# Tuning a nanobody against a Knr4/Smi1-like protein

The starting design is a 113-residue nanobody that sits against strands and loops of a Knr4/Smi1-like domain-containing protein from Prevotellaceae. All structures and binding outcomes here are computed, not measured.

Target: MDFQVLSKAKADIHSIEQELSVSIPADYKAFLIEHNGICTENTIVRIEAIEEETLLNVLFGSDPQLNRALTLEYWNTEYKDDIPESALLIGDFQDGGFLLLIPAGNDKGVYYYDHAYTFESSDDDGNTYFLADTFDAFINSLK

Starting nanobody: EVQLVESGGGVVQPGGSLRLSCVASRISSDLRLMAWYRQTPGNQRDWLATIFKSGDTLYADSVKGRFTVSRDNAKNTVYLQMNSLRPEDTALYYCRDNVYGYWGQGTLVTVSS

Backbone model:
């Protein structure tokens, strides 16, 4: 996967967890510490349930110097009432969907979440699809 | 080989209620991520609601407050409770496994005055 890192600042994991009231799983935490957000242009993600492909756009970072649309804090605050309580929006796709992480419990996993209303009329498949059991499983599938 | 079977559709007056069921006759998944859709003639299927394995739910704005999705893990069944039904709710209703992409055959709901 070819990508650019969004911020050279170190992500403050405790601040993120405190502000967003979430516990970041170890694999995603390690990624976020190593790369405080990324953008990519040609990374294909397959959604098996609909036999479709989309392009990963951004994995959000945490840095006051970043454009807010590239940050974990902005999107998770804006969509707090639209996602499950324990969930975390961690990125987006070029089609306007979100990458959703549920860090623990029976629903643990990584999901495609379509709340962007890209097709506001009828959208046969505009909702939530399973992608991977863990963040590392998701990232490793992209190689 | 896995089959999702919807039931509970029928004819109901405006303001009425129906409860739809979706049962897996042979399950290849544990119903980890299930959703309800509906389709009117000539249109794409519209997403209505999602239910996770835990019972956590998401709803489309068009049905929030009127429709409730639930599950009974012991019966491998997902439900859609539809209240305050309107003529525009007339559609073929489908359940779907959004891990593997399996569809049911649909159950027809007609809301007529």
């Amino acid at each position: 996967m070819d990508f650019q890192v969004l911020s050279k600042a170190k992500a403050d994991i405790h601040s993120i967890e405190q502000e967003l009231s979430v516990s970041i799983p170890a694999d995603y935490k390690a990624f976020l510490i190593e790369h405080n957000g990324i953008c990519t242009e040609n990374t294909i993600v397959r959604i098996e349930a609909i036999e479709e492909e989309t392009l990963l756009n951004v994995l959000f970072g945490s840095d006051p110097q970043l454009n807010r649309a590239l940050t974990l804090e902005y999107w998770n605050t804006e969509y707090k009432d639209d996602i499950p309580e324990s969930a975390l929006l961690i990125g987006d796709f070029q089609d306007g969907g979100f990458l959703l992480l549920i860090p623990a419990g029976n629903d643990k996993g990584v999901y495609y979440y379509d709340h962007a209303y890209t097709f506001e009329s009828s959208d046969d498949d505009g909702n939530t699809y399973f992608l991977a059991d863990t963040f590392d499983a998701f990232i490793n599938s992209l190689k | 080989e896995v089959q999702l079977v919807e039931s509970g559709g029928g004819v109901v007056q405006p303001g009425g209620s129906l409860r739809l069921s979706c049962v897996a006759s042979r399950i290849s998944s544990d119903l980890r991520l299930m959703a309800w859709y509906r389709q009117t003639p000539g249109n794409q299927r519209d997403w209505l609601a999602t239910i996770f394995k835990s019972g956590d739910t998401l709803y489309a704005d068009s049905v929030k407050g009127r429709f409730t999705v639930s599950r009974d893990n012991a019966k491998n069944t997902v439900y859609l409770q539809m209240n305050s039904l309107r003529p525009e709710d007339t559609a073929l209703y489908y359940c779907r496994d959004n891990v593997y992409g399996y569809w049911g055959q649909g159950t027809l709901v007609t809301v007529s005055s």

Numbering is sequential along each chain, with no antibody scheme applied. In the binder's CDR1, R32 forms a salt bridge with target D133, and L33 rests on target Y111, T128, Y129 and F130. In CDR2, F52 and L58 cover a patch around target P84, while K53 and S54 hydrogen-bond to target D107. In CDR3, N98 pairs its backbone with that of target F130. Framework residues Y37 and W47 meet target N127.

Mutations are always in the binder. Each mutant is built on and compared with the template, the best design so far.

## 1. F52V/R96P/N98Q

Is this binder improved by F52V/R96P/N98Q?

Result: It appears not; predicted binding is far worse, with no reliable pose. Valine is much smaller than the ring that lies against target P84, I102 and Y111. Proline cannot reproduce R96's hydrogen bond to the target A49 backbone, and glutamine may overshoot N98's bond to the target T128 backbone. Any of these could be responsible.

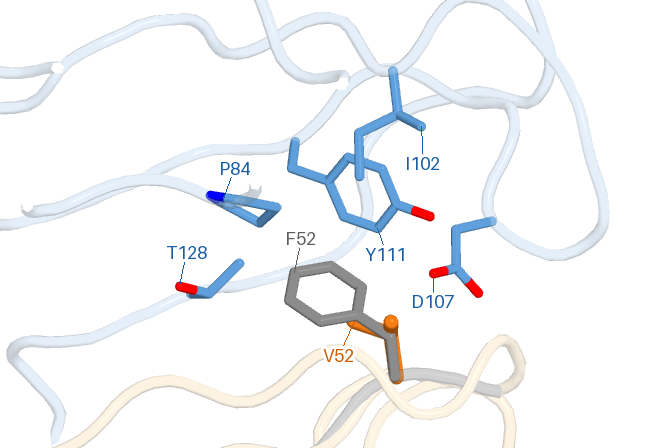
F52V overlaid on the template's pose, with the old side chain gray, the new one orange, and target P84, I102, D107, Y111 and T128 blue. Dashes in these pictures mark polar contacts in a single prediction; the description keeps to bonds found in a majority of the models.

## 2. F52I

What is the expected binding outcome of F52I relative to the template?

Result: Binding is predicted to be impaired. The nanobody docks differently, and I52 meets target R68, A69, Y74 and W75 instead of the patch around P84 and Y111. That patch seems to need a flat aromatic face, which isoleucine lacks despite being hydrophobic.

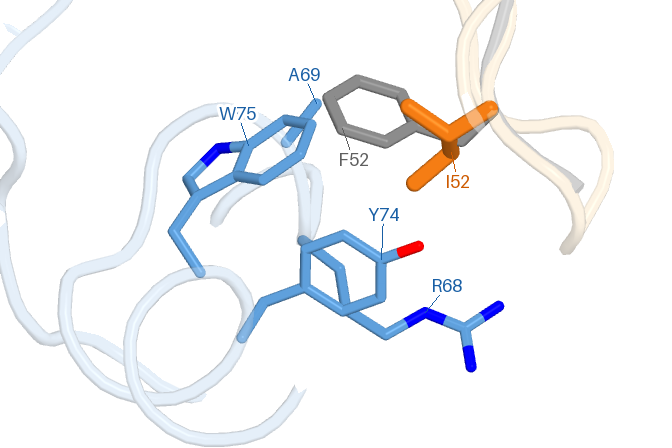
F52I beside target R68, A69, Y74 and W75, with the template overlaid on the mutant's pose.

## 3. N98F/V99M/Y100R

Were the binder to carry N98F/V99M/Y100R, how would it fare?

Result: Likely far worse; no convincing complex is predicted. Phenylalanine cannot make N98's side-chain hydrogen bond to target T128, and methionine may fit target F130 less neatly than valine. Y100 only grazes the target, making its replacement the least obvious cause.

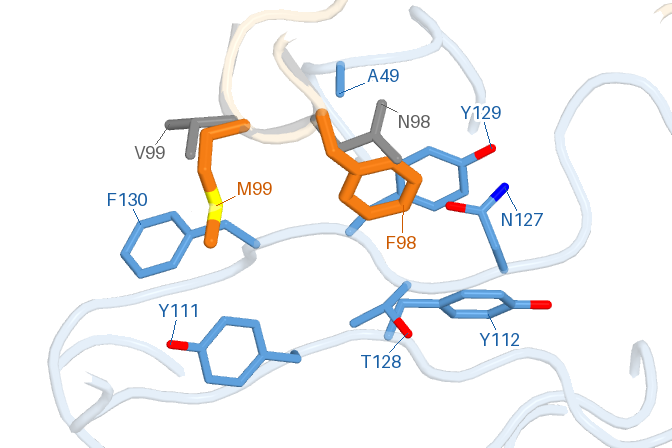
N98F/V99M overlaid on the template's pose, near target T128, Y129 and F130.

## 4. Y100R

Would Y100R alone make a stronger or a weaker candidate?

Result: Stronger, the prediction suggests, and it becomes the template. Like tyrosine, arginine only brushes target E48 and A49, while binder L58 gains contact with target G126. Attraction to the acidic E48 is conceivable, but the contacts offer no clear explanation.

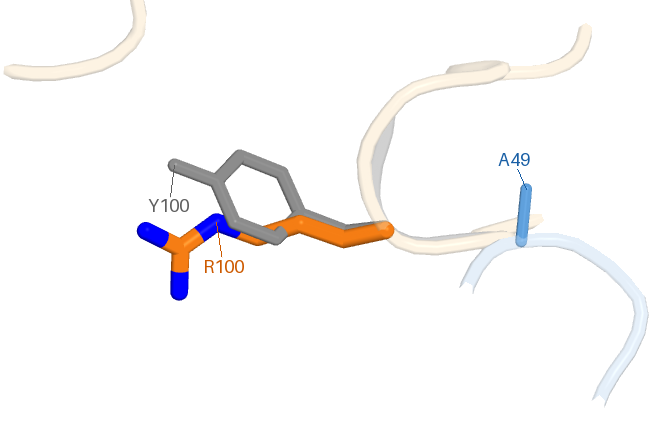
Y100R beside target A49.

## 5. R32K/K53R/T57A

Does R32K/K53R/T57A improve the binder?

Result: It appears not; predicted binding is about the same, so the template stays. K32 preserves the positive charge, the salt bridge to target D133 and the contact with F130. R53 adds contact with target N106 and keeps the bond to D107, which comes from the binder's backbone. Position 57 makes no lasting contact either way.

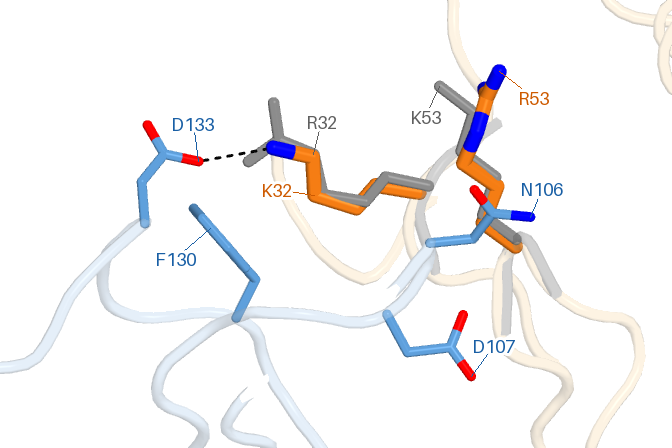
R32K/K53R with target N106, D107, F130 and D133.

## 6. R32T/D97M/V99S

What binding outcome is expected for R32T/D97M/V99S?

Result: Severe impairment is predicted, and the pose is uncertain. Threonine cannot form a salt bridge with target D133, and serine offers target F130 less nonpolar surface than valine. D97 hardly reaches target A49 but might help shape CDR3. The three effects cannot be separated.

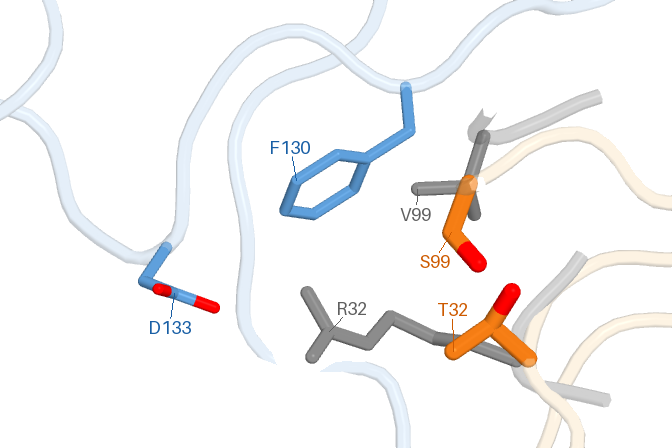
R32T/V99S overlaid on the template's pose, near target F130 and D133.

## 7. L58F

With L58F, how would the binder fare against the target?

Result: Far worse than the template, by prediction. F58 still touches target I83, P84 and Y113 but loses G126. Binder Y37 also loses its hydrogen bond and packing with target N127, and binder F52 parts from target P84. The rigid ring probably crowds this spot and displaces neighbouring contacts.

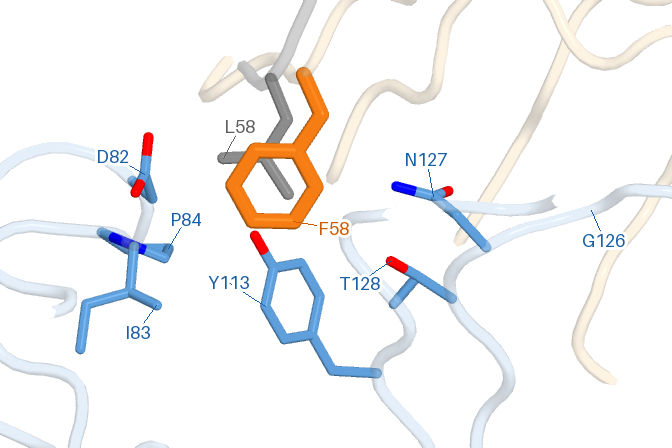
L58F among target I83, P84, Y113, G126 and N127.

## 8. S28T/S29D/F52W

Would S28T/S29D/F52W be a stronger or a weaker candidate?

Result: Stronger, as modelled, and all three mutations enter the template. W52 keeps the contacts with target P84, I102, D107 and Y111, and reaches T128, which F52 touches in the starting design but not in the outgoing template. Positions 28 and 29 make no stable contact, so the broader ring is the likeliest contributor, though it is not tested alone.

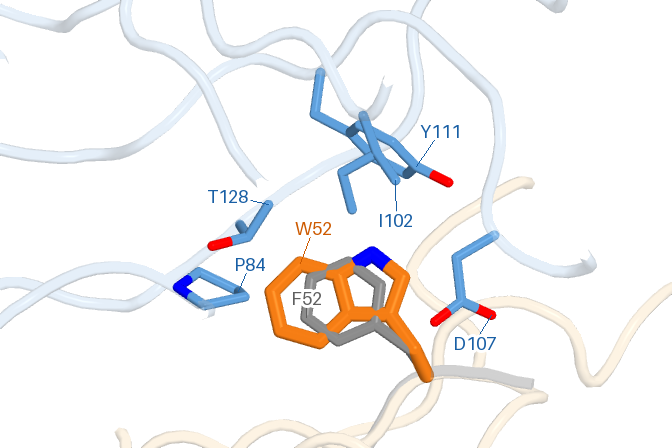
F52W with target P84, I102, D107, Y111 and T128.

## 9. K53W/N98I/G101W

Is the binder improved by K53W/N98I/G101W?

Result: It appears not; predicted binding worsens greatly, and no dependable pose emerges. Isoleucine removes the amide that bonds to target T128. Tryptophan adds bulk at position 53, beside target D107, and at 101, where a flexible glycine skims target A49. Lost bonding and crowding are both plausible causes.

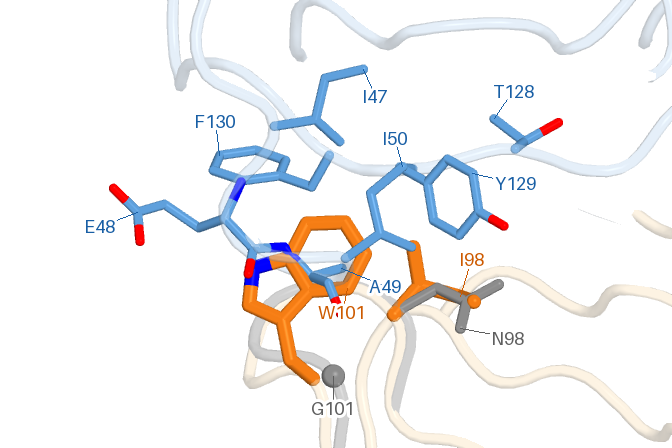
N98I/G101W overlaid on the template's pose, near target E48, A49, T128, Y129 and F130.

## 10. R32K/Y59V/R100Y

What is the expected outcome of R32K/Y59V/R100Y?

Result: Binding is predicted to improve, making this the template. K32 retains arginine's contacts with target F130 and D133, and adds packing against D107 and a hydrogen bond to the K108 backbone. Position 59 still has no persistent contact, and 100 remains marginal. Lysine looks helpful, but it gains neither contact in mutant 5, so its effect may depend on the surrounding sequence.

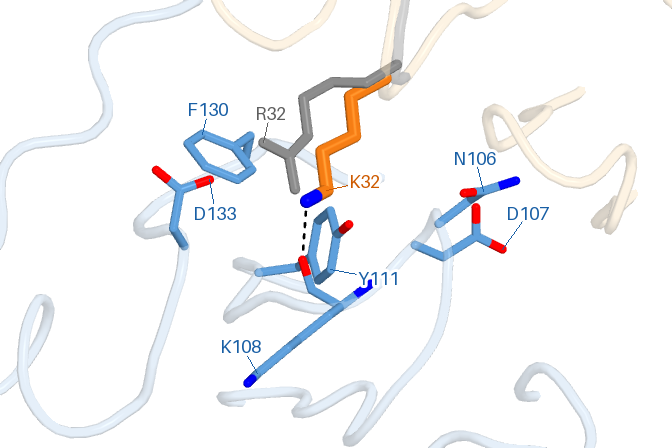
R32K with target D107, K108, F130 and D133.

## 11. K32F/R96G/G101D

Were the binder to carry K32F/R96G/G101D, how would it fare?

Result: Likely far worse; the prediction finds no trustworthy placement. Phenylalanine cannot make lysine's polar bonds to target D133 and K108, and glycine removes the side chain bonded to target A49. D101 may also be repelled by target E48. No single cause is isolated.

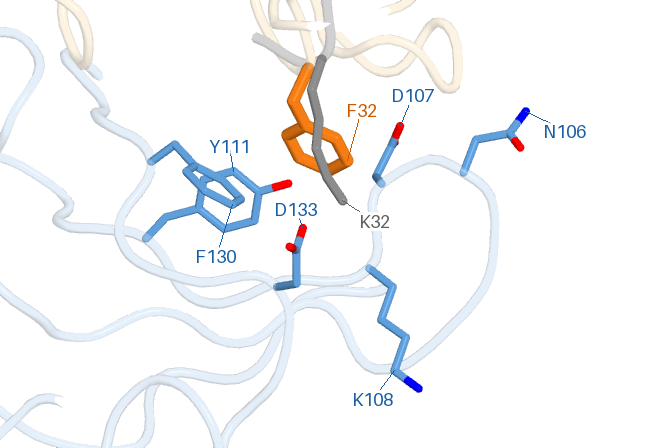
K32F overlaid on the template's pose, near target D107, K108, F130 and D133.

## 12. K53M/V59Y/Y100R

Would K53M/V59Y/Y100R make a stronger or a weaker candidate?

Result: Weaker, the prediction suggests. M53 keeps lysine's contacts with target N106 and D107, and positions 59 and 100 remain peripheral. The losses lie elsewhere: K32's salt bridge to target D133, W47's contact with target D124 and T50's hydrogen bond to target G126. Removing a positive charge near target D107, or enlarging residue 59, might shift the binder. Y100R, helpful in mutant 4, does not ensure a gain in another setting.

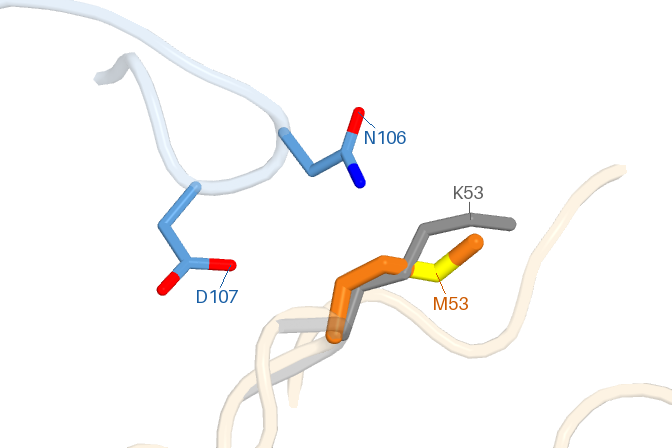
K53M beside target N106 and D107.

## 13. S54K/R96F/V99G

Does S54K/R96F/V99G improve the binder?

Result: It appears not; computed binding is far worse, with no settled pose. The mutations remove the small hydroxyl bonded to target D107, the arginine bonded to target A49 and the valine resting on target F130. Each loss could contribute.

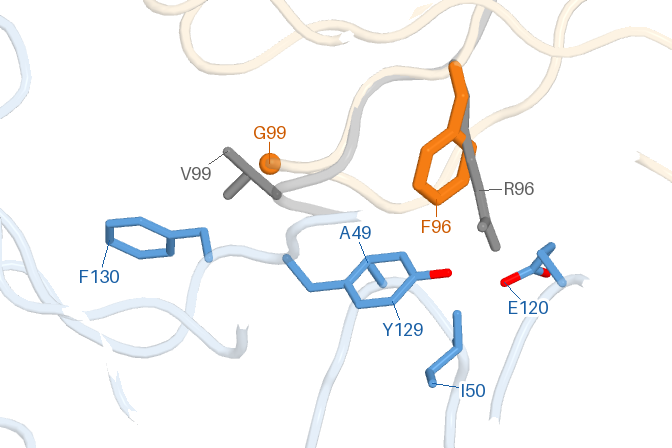
R96F/V99G overlaid on the template's pose, near target A49, I50, Y129 and F130.

## 14. K32R/L33P/W52F

What binding outcome is expected for K32R/L33P/W52F?

Result: A large impairment is predicted. R32 keeps the salt bridge but loses target D107, and F52 touches the same residues as tryptophan. P33 retains only target Y111, giving up T128, Y129 and F130, while binder Y37 and W47 trade some packing for hydrogen bonds. Since earlier templates tolerate R32 and F52, the short, backbone-constraining proline is the main suspect, though both reversions may add to the loss.

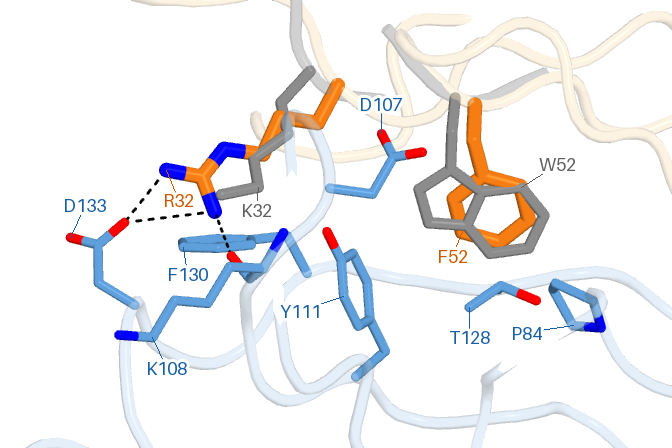
K32R/W52F with target P84, D107, Y111, F130 and D133.

## 15. Y100F

With Y100F, how would the binder fare?

Result: It is predicted to be on par with the template, which is kept. Either ring only skims target E48 and A49, so tyrosine's hydroxyl seems to contribute little.

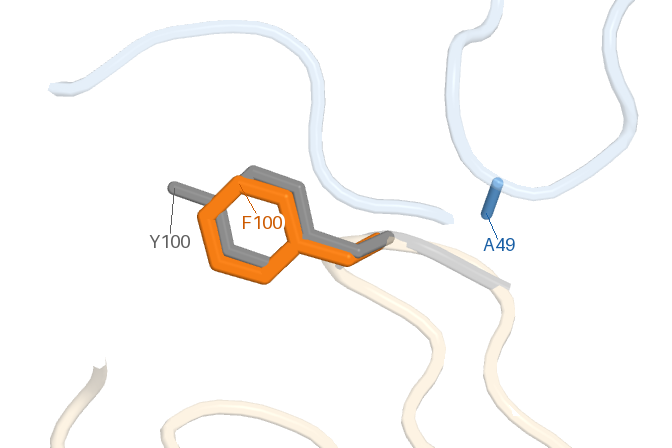
Y100F beside target A49.

## What the target wants

The best design is mutant 10, which differs from the start by S28T/S29D/R32K/F52W/Y59V. It is predicted to bind far better than the starting design, with a confidently modelled interface.

Final nanobody: EVQLVESGGGVVQPGGSLRLSCVASRITDDLKLMAWYRQTPGNQRDWLATIWKSGDTLVADSVKGRFTVSRDNAKNTVYLQMNSLRPEDTALYYCRDNVYGYWGQGTLVTVSS

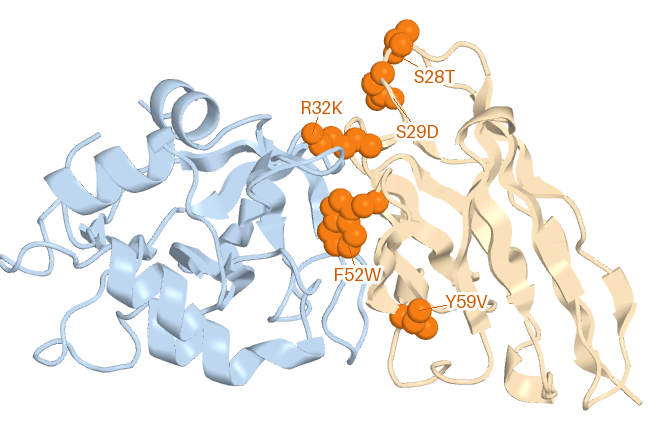
The final complex, with the target pale blue, the binder pale orange and the side chains changed by S28T/S29D/R32K/F52W/Y59V as orange spheres.

The predictions favor a hydrophobic centre on the binder: an aromatic ring at 52, probably best as tryptophan, against target P84, I102 and Y111, flanked by leucines at 33 and 58. Around it they favor a positive residue at 32 for target D133, with binder Y37 and W47 against the target loop from D124 to N127.

They also favor keeping the binder's hydrogen-bonding S54, R96 and N98, its nonpolar V99 and perhaps a positive charge at 53, although this evidence comes only from combined mutations. Position 100 is more permissive. The clearest changes to avoid are a branched aliphatic residue at 52 and phenylalanine at 58, followed by proline at 33 and the removal of several anchoring side chains at once.